How a two-helix minibinder meets a pre-16S rRNA nuclease, one edit at a time

The target is a putative pre-16S rRNA nuclease, an enzyme thought to help trim the precursor of 16S ribosomal RNA. The sequence used here may be only one domain of it. The binder is a 66-residue minibinder built mainly from two helices.

Target sequence: MSQSRVMGIDHGKKRVGLALSDPNCKHAFPLEAVAAKDRFKLLSRLQELVTEHGVGEVVVGLPLTMMGEVGPQAQKAQEFAERLRRKLGEGVSVELWDERLSSAQADRGRGAAVDSKDGTRDMMAAVVILQSFLDRKANR

Starting binder sequence: SKKLTKKERDKLLKKQIRFFKKLVKFYEKELRKAIKERDKRATKILANKVKFYKGVIIELKKELAQ

Modelled complex:
């Protein structure tokens, strides 16, 4: 039975951070950060990476407010996930993942603790999101 | 599908180790804040994160050593 990898996505304002699971879906690793400004280029790059790495599932972080409400950032993540779902088609699932369940970062209300010009912060967020998803999937 | 040479594999592993060392330092900083603020729930979560990612680094170093 072939294994598909899982991609994790942190949809930031300036950059989108990407993480990729190993083939056994146990650990999340940094992949790259992509500029968010040009939606067409962003979606095209994601499609290339999904195909290149054999991705079967995509997990997009859902940054809910501390009260669990859909704020502006969460709404943008939802819209992004829907556009990505249409771009990738039925062969790849796209899920939203509640970031509050993944990290004490959500509990402490910190988003941009480290500004990074090379996208490291964005990739860190993506790795944390993806690892949380992988851990929960393994316990089911 | 694509197989990496040993040189390419080692370069990738070293890059990943450097990334996770940065992530551990980030969580260690946040852990110290949580302890100072006496936030027991955050302290437990952050301590577990530090331990987990240090474990990832250990596994990557084992792979690097072959």
């Amino acid at each position: 039975m072939s294994q598909s990898r899982v991609m994790g996505i942190d949809h930031g304002k300036k950059r989108v951070g990407l993480a990729l699971s190993d083939p056994n879906c146990k650990h999340a690793f940094p992949l790259e950060a992509v500029a968010a400004k040009d939606r067409f280029k962003l979606l095209s790059r994601l499609q290339e990476l999904v195909t290149e790495h054999g991705v079967g599932e995509v997990v997009v972080g859902l940054p809910l407010t501390m009260m669990g409400e859909v704020g502006p950032q969460a709404q943008k993540a939802q819209e992004f996930a829907e556009r990505l779902r249409r771009k990738l088609g039925e062969g790849v699932s796209v899920e939203l993942w509640d970031e509050r369940l993944s990290s004490a970062q959500a509990d402490r209300g910190r988003g941009a603790a480290v500004d990074s010009k090379d996208g490291t912060r964005d990739m860190m967020a993506a790795v944390v999101i993806l690892q949380s998803f992988l851990d929960r999937k393994a316990n089911r | 599908s694509k197989k990496l040479t040993k040189k390419e594999r080692d370069k990738l592993l070293k890059k990943q180790i450097r990334f996770f060392k940065k992530l551990v330092k980030f969580y260690e900083k946040e852990l110290r804040k949580a302890i100072k603020e006496r936030d027991k729930r955050a302290t437990k979560i952050l301590a577990n994160k530090v331990k987990f990612y240090k474990g990832v680094i250990i596994e990557l170093k084992k792979e690097l050593a072959q």

The target site is a greasy patch with a polar rim. Helix residues M123, M124, V127 and V128 supply much of the grease, with F29 and P30 on a neighboring strand and V114 on a loop. Around them sit H27, S102, D107 and Q131. On the starting binder, helix 1 brings F19, F20, L23, F26 and Y27 to this patch. Helix 2 adds F52 against H27 and Q131, L60 against F29, and K49, which hydrogen-bonds to the backbone of S102.

Every structure and every outcome below comes from computation, with effects judged from interface scores; nothing was measured at the bench. Each candidate is compared with the baseline, meaning the best design so far, and its edits carry forward only if it replaces that baseline.

1. Does the I45T variant lose affinity for the target? In the starting design, I45 on helix 2 rests against the target's A104. No, predicted affinity improves, and I45T joins the baseline. T45 itself makes no steady contact with the target. The gains appear on helix 1, where the binder's Y27 now hydrogen-bonds to D107 and F26 reaches G111. A smaller, more polar side chain may simply let the helices settle better here.

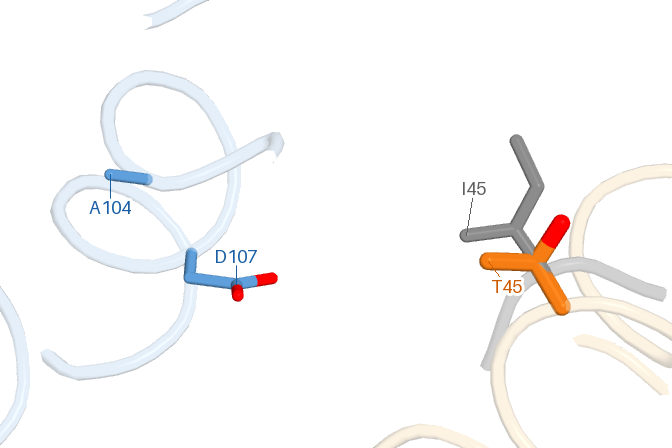
The I45T edit near target residues A104 and D107, with the old side chain in gray, the new one in orange and the target in blue. Here and below, any dashes link polar atoms that lie close in one sampled model; the discussion ignores those that don't recur across predictions.

2. What do F20I, F52L, Y53F and L60H together do to binding strength? F20 lies against F29, P30 and V127, F52 against H27 and Q131, and L60 against F29, while Y53 only grazes V127, V128 and Q131. Predicted binding strength drops sharply, so the baseline stands. The model no longer settles on a reliable placement, so there are no new contacts to read. Two aromatic rings are lost from a greasy surface, which may contribute, but the four edits can't be separated.

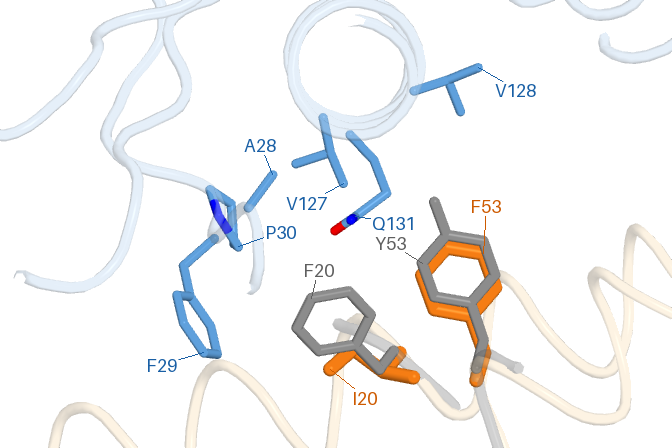
F20I and Y53F laid onto the earlier design's pose, near target residues A28, F29, P30, V127, V128 and Q131.

3. What is the verdict on F20L, F26I, F52L and E59D? F20 and F52 hold the contacts just described, F26 touches D107, R110, G111 and V114, and E59 lightly meets H27. Detrimental, by a wide predicted margin, and the baseline is unchanged. Again the binder has no dependable docked position. Three phenylalanines become smaller, non-aromatic residues at once, so lost bulk is a reasonable suspect, though no single edit can be blamed.

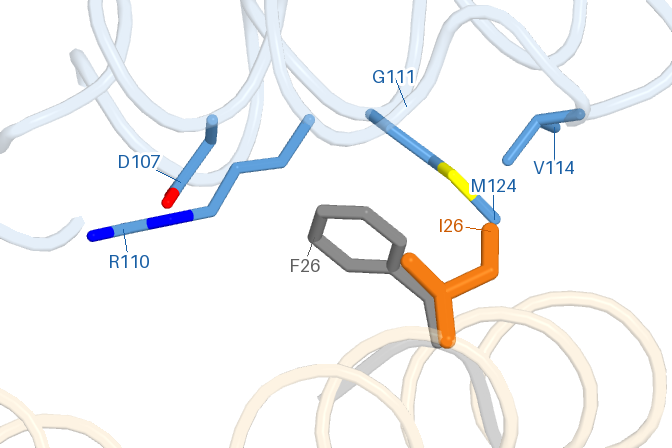
F26I laid onto the earlier design's pose, near target residues D107, R110, G111, V114 and M124.

4. Does the F19S, F26L, E30D and F52Y variant lose affinity? F19 sits on helix 1 against P30, M123, M124 and V127, and E30 lies along R110. F26 and F52 keep their baseline contacts. Yes, much of the predicted affinity goes, and the baseline stays. The predicted placement is too uncertain to show what the new residues do. Serine is small and polar, a poor match for the greasy surroundings of F19, but three other edits came with it.

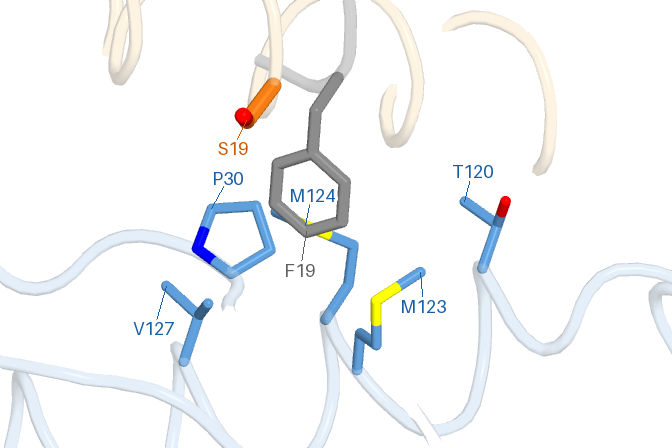
F19S near target residues P30, T120, M123, M124 and V127.

5. How do Q16K, A42M, V56F and L60K affect binding strength? Q16 and L60 both rest on F29, V56 lightly meets H27 and F29, and A42 brushes R110. Predicted binding strength decreases, and nothing carries forward. The binder shifts on the target. F56 does gain a firm contact with F29, but K16 and K60 make none, and Y27 loses its hydrogen bond to D107. Lysine's charge may suit the aromatic F29 less well here, and one added ring does not make up the difference.

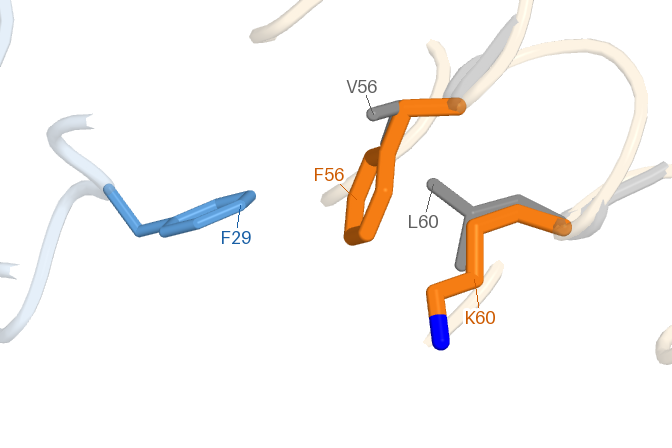
V56F and L60K near target residue F29, with the old binder laid onto the new pose.

6. What is the verdict on F20L, K22L, F26Y and E30D? F20 covers F29, P30 and V127, F26 lies by D107, R110, G111 and V114, E30 lines R110, and K22 skims T120 and M124. Detrimental, with a large predicted loss, so the baseline holds. No trustworthy docked arrangement emerges, and the contacts cannot say which of the four edits matters most.

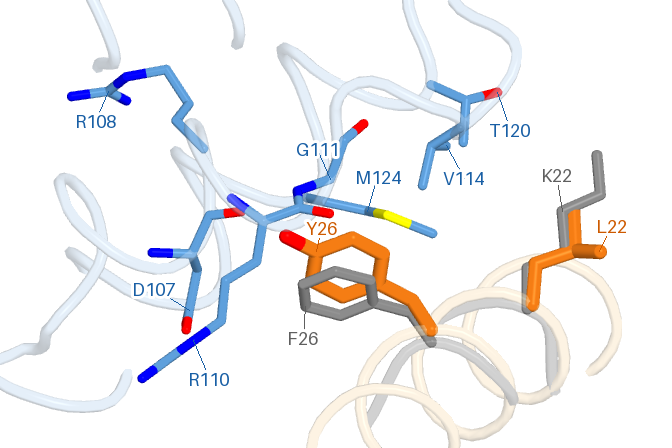
F26Y and K22L laid onto the earlier design's pose, near target residues D107, R108, R110, G111, V114, T120 and M124.

7. Does K22L lose affinity when made alone? K22 is on helix 1, lightly touching T120 and M124. Yes, some predicted affinity is lost, and lysine stays in the baseline. L22 makes the same light contacts as K22 did, so the contacts offer no explanation for the drop.

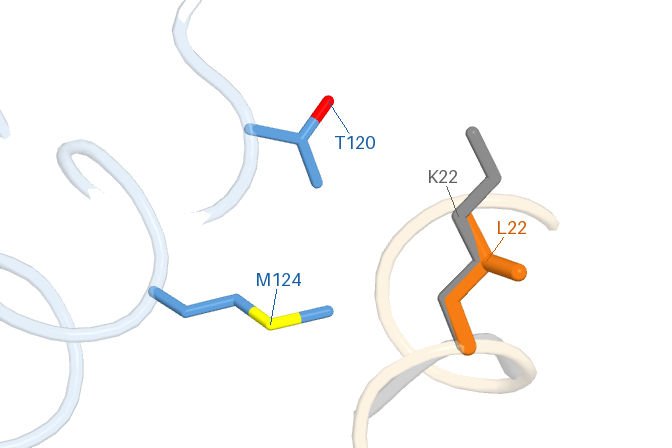
K22L near target residues T120 and M124.

8. What happens to binding strength with Q16W, K22R, K29L and Y53T? Q16 rests on F29, K22 skims T120 and M124, K29 grazes A113, and Y53 lightly touches V127, V128 and Q131. Predicted binding strength falls a long way, and the baseline is kept. The model can't place this candidate with confidence. Bulky tryptophan could be hard to fit at position 16, but that is only a guess with four edits in play.

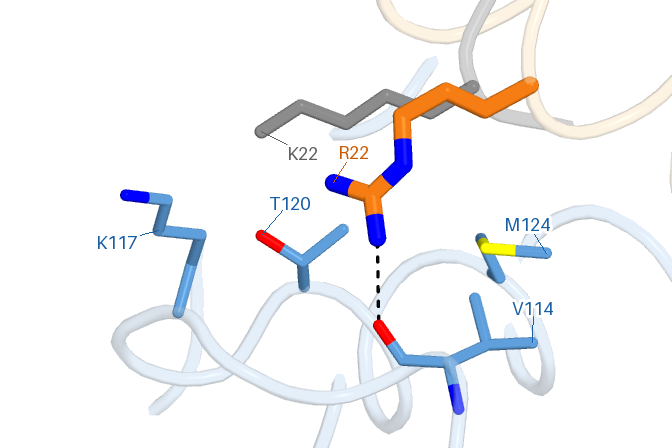
K22R near target residues V114, K117, T120 and M124.

9. What is the verdict on K2R, F19M, Y27H and F52Y? K2 has no steady contact. F19 covers P30, M123, M124 and V127, Y27 hydrogen-bonds to D107, and F52 lies against H27 and Q131. Detrimental, and strongly so by prediction; the baseline remains. The docked position is again unreliable. Methionine is greasy but not aromatic, so it is an imperfect stand-in for F19, yet the result belongs to the whole set.

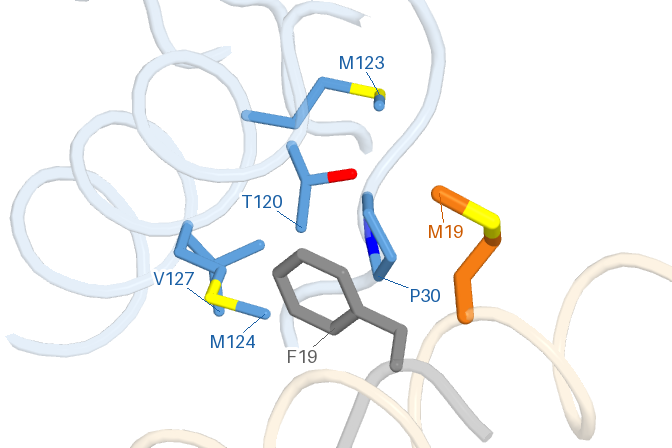
F19M near target residues P30, T120, M123, M124 and V127.

10. Does K29R lose affinity? K29 sits on helix 1 and only grazes A113. No, predicted affinity is essentially preserved, but with no gain the baseline keeps lysine. R29 grazes the same alanine. Both residues are long and positively charged, which probably explains why so little changes.

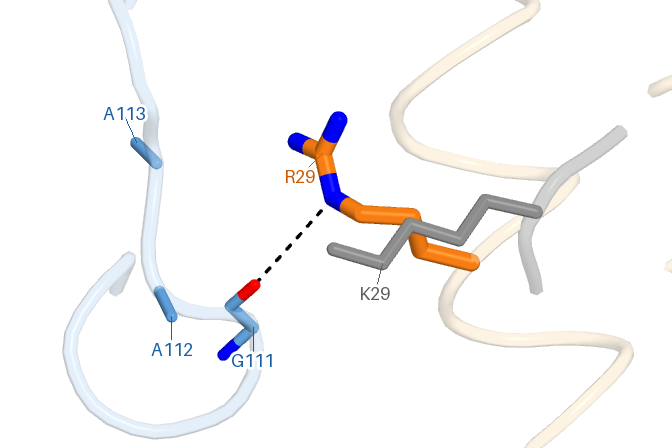
K29R near target residues G111, A112 and A113.

11. How do K22L, E30R, R41L and K49H together change binding strength? K22 skims T120 and M124, E30 lies along R110, K49 hydrogen-bonds to S103, and R41 has no steady contact. Predicted binding strength increases, and all four edits join the baseline. The binder shifts. L22 now meets V114, L41 meets N139, and R30 lightly touches S103 and D107. H49 contacts Q131 and D135, with a hydrogen bond to D135. Histidine is a plausible partner for that acid, but the four edits share the credit, and K22L alone scored worse earlier.

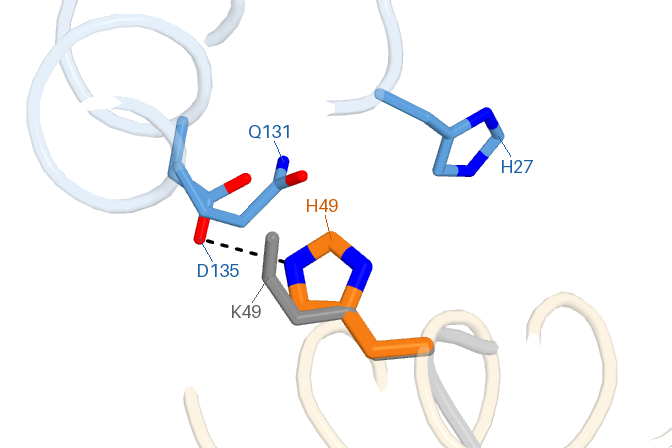
K49H near target residues H27, Q131 and D135, with the old binder laid onto the new pose.

12. What is the verdict on F19I, Y27H, R30K and L41Y? In the new baseline, F19 covers P30, T120, M123, M124 and V127, and L41 meets N139. Y27 lightly touches V127, V128 and Q131, and R30 skims S103 and D107. Detrimental, with a large predicted loss, so the baseline stays. Y41 keeps N139, but I19 loses V127, H27 has no steady contact, and K30 no longer reaches D107. Isoleucine's smaller side chain may cover less of the patch, though the loss is shared among four edits.

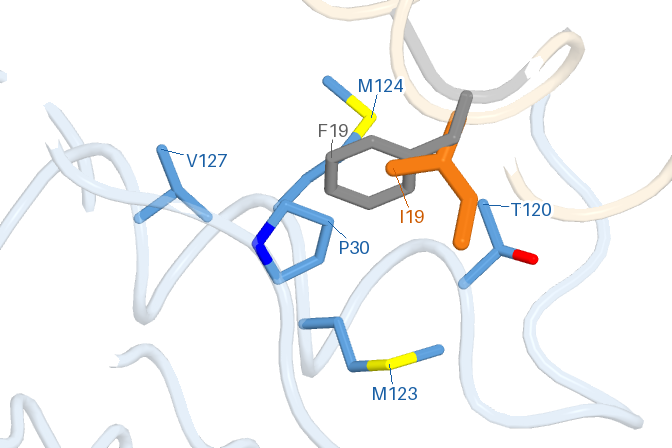
F19I near target residues P30, T120, M123, M124 and V127.

13. Does the F19L, F26Y, L41E and T45I variant lose affinity? F19 covers its five-residue patch, F26 touches D107, M124 and V128, L41 meets N139, and T45 rests on D135. Yes, predicted affinity is lost, though less severely than in the previous candidate, and the baseline holds. Y26 gains a hydrogen bond to the backbone of S102, and I45 keeps D135. Against that, L19 loses M124 and V127, and E41 only grazes N139. The smaller leucine probably covers less of the greasy patch.

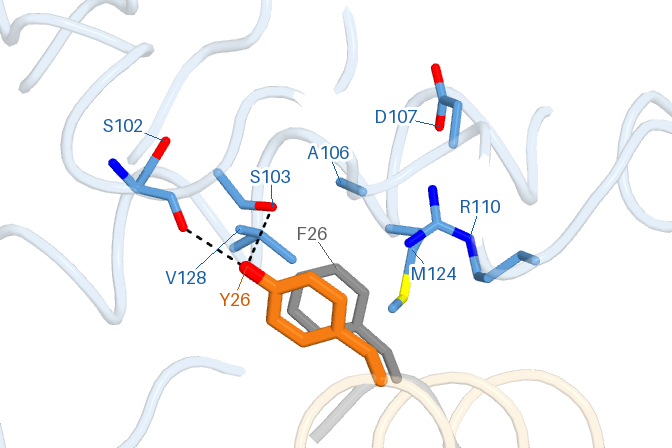
F26Y near target residues S102, S103, A106, D107, R110, M124 and V128.

14. What does F52S alone do to binding strength? F52, on helix 2, now lies against H27 and F29. Predicted binding strength drops sharply, and phenylalanine stays. S52 hydrogen-bonds to H27 but loses F29, and H49 loses its packing against D135. Serine is probably too small and polar to replace an aromatic ring beside F29. Since this is a single edit, the predicted loss can be pinned on this position.

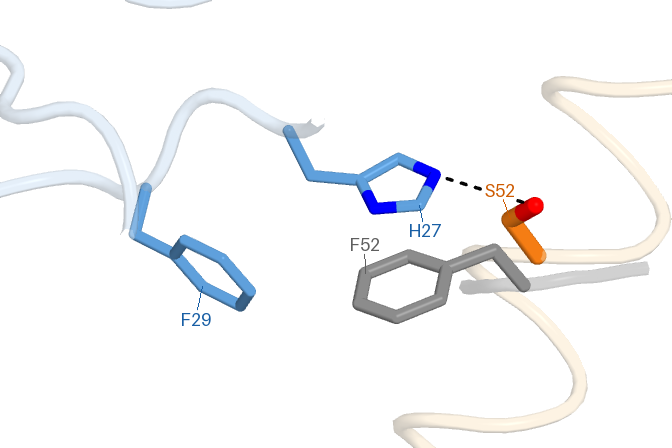
F52S near target residues H27 and F29.

15. What is the verdict on L23V, F26L, Y27F and L41M? L23 rests on V127, F26 on D107, M124 and V128, and L41 on N139, while Y27 lightly touches V127, V128 and Q131. Detrimental, again by a wide predicted margin, and the baseline is unchanged. F27 gains a firmer contact with Q131, but V23 only brushes M124, L26 keeps just D107, and M41 has no steady contact. Trimming L23 and F26 together likely thins the greasy core of the interface.

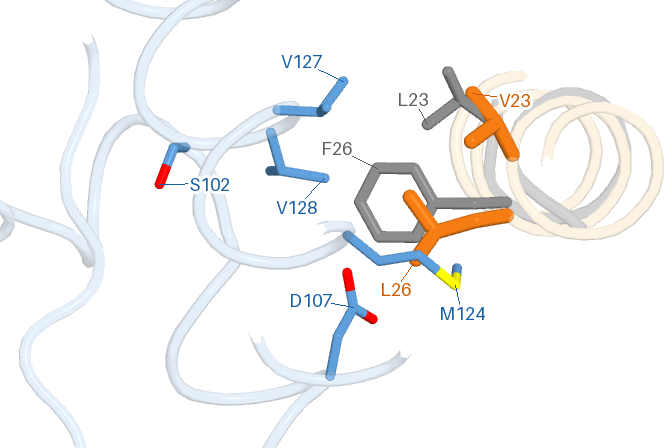
F26L and L23V near target residues S102, D107, M124, V127 and V128.

16. Does the F20Y, Y27S, R30S and F52Y variant lose affinity? F20 rests on F29 and P30, and F52 on H27 and F29. Y27 and R30 make only light contacts, R30's being with S103 and D107. Yes, a large share of predicted affinity is lost, and the baseline stays. The model finds no placement it can stand behind. Tyrosine adds a polar group where F20 and F52 meet F29, which may not help, but the edits can't be told apart.

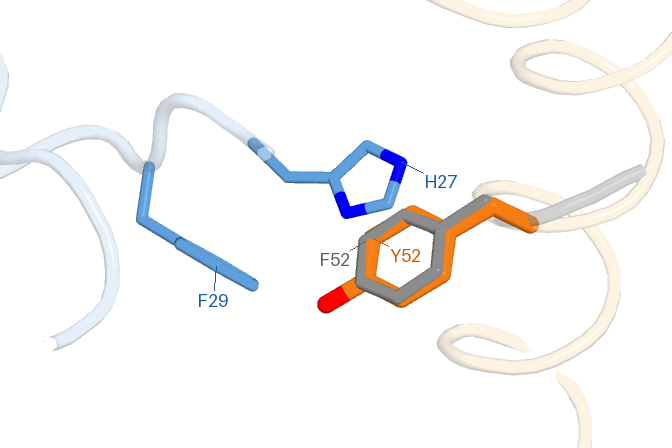
F52Y laid onto the earlier design's pose, near target residues H27 and F29.

17. How do F26L, L41F, H49F and Y53F affect binding strength? F26 touches D107, M124 and V128, and L41 meets N139. H49 hydrogen-bonds to D135, and Y53 hydrogen-bonds to Q131 and the backbone of A28. Predicted binding strength falls heavily, and the baseline is kept. No reliable docked position remains. Phenylalanine cannot make the side-chain hydrogen bonds of H49 or Y53, a likely but unproven part of the loss.

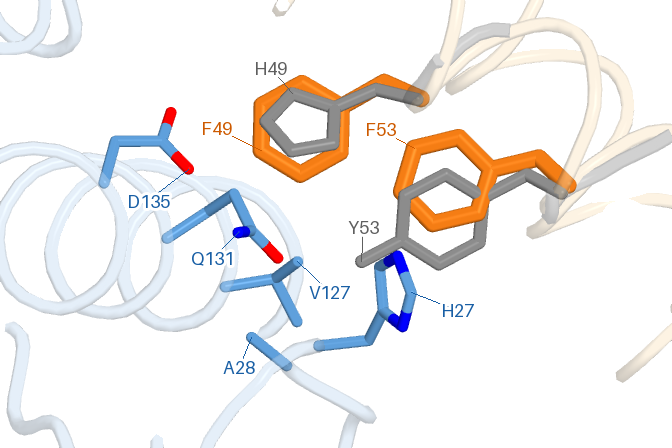
H49F and Y53F laid onto the earlier design's pose, near target residues H27, A28, V127, Q131 and D135.

The overall best is therefore the candidate from paragraph 11, which carries I45T, K22L, E30R, R41L and K49H. It is predicted to bind far better than the starting design, with a confidently modelled interface.

Final binder sequence: SKKLTKKERDKLLKKQIRFFKLLVKFYEKRLRKAIKERDKLATKTLANHVKFYKGVIIELKKELAQ

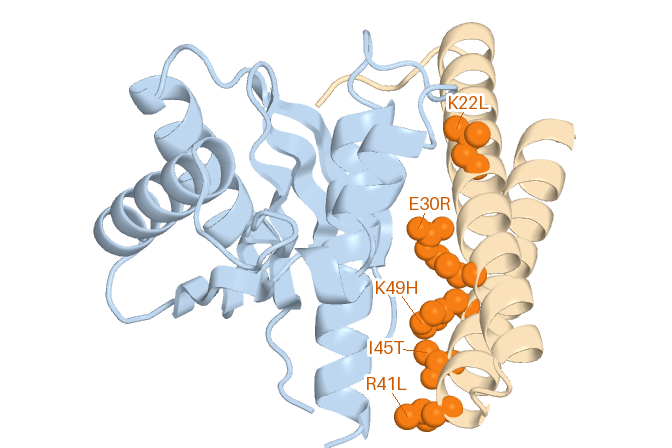
The whole final complex, with the target in pale blue, the binder in pale orange, and the side chains that differ from the start as orange spheres.

So what does this target seem to want from a binder? The predictions favor large greasy side chains on helix 1. F19 carries the broadest contact, across P30, T120, M123, M124 and V127, while F20 covers F29 and P30, and L23 and F26 fill in around M124, V127 and V128. Every smaller or more polar replacement tried at F19, F20 or F26 came in a losing set, though always alongside other edits.

On helix 2, F52 is the clearest case. Serine alone costs a great deal by prediction, and sets containing leucine or tyrosine there also do badly. Farther along, the predictions favor side chains that can hydrogen-bond: H49 toward D135, and Y53 toward Q131 and the backbone of A28. L41 suits the spot by N139 better than the alternatives tried, and threonine beats isoleucine at position 45 in the one direct comparison.

Position 22 calls for care. Leucine scores worse alone but belongs to the best design, so its value seems to depend on its neighbors or on the shifted pose. Position 29 tolerates lysine or arginine about equally. What the predictions advise against is shrinking the aromatic core, or giving up the polar contacts at H49 and Y53 for plain grease.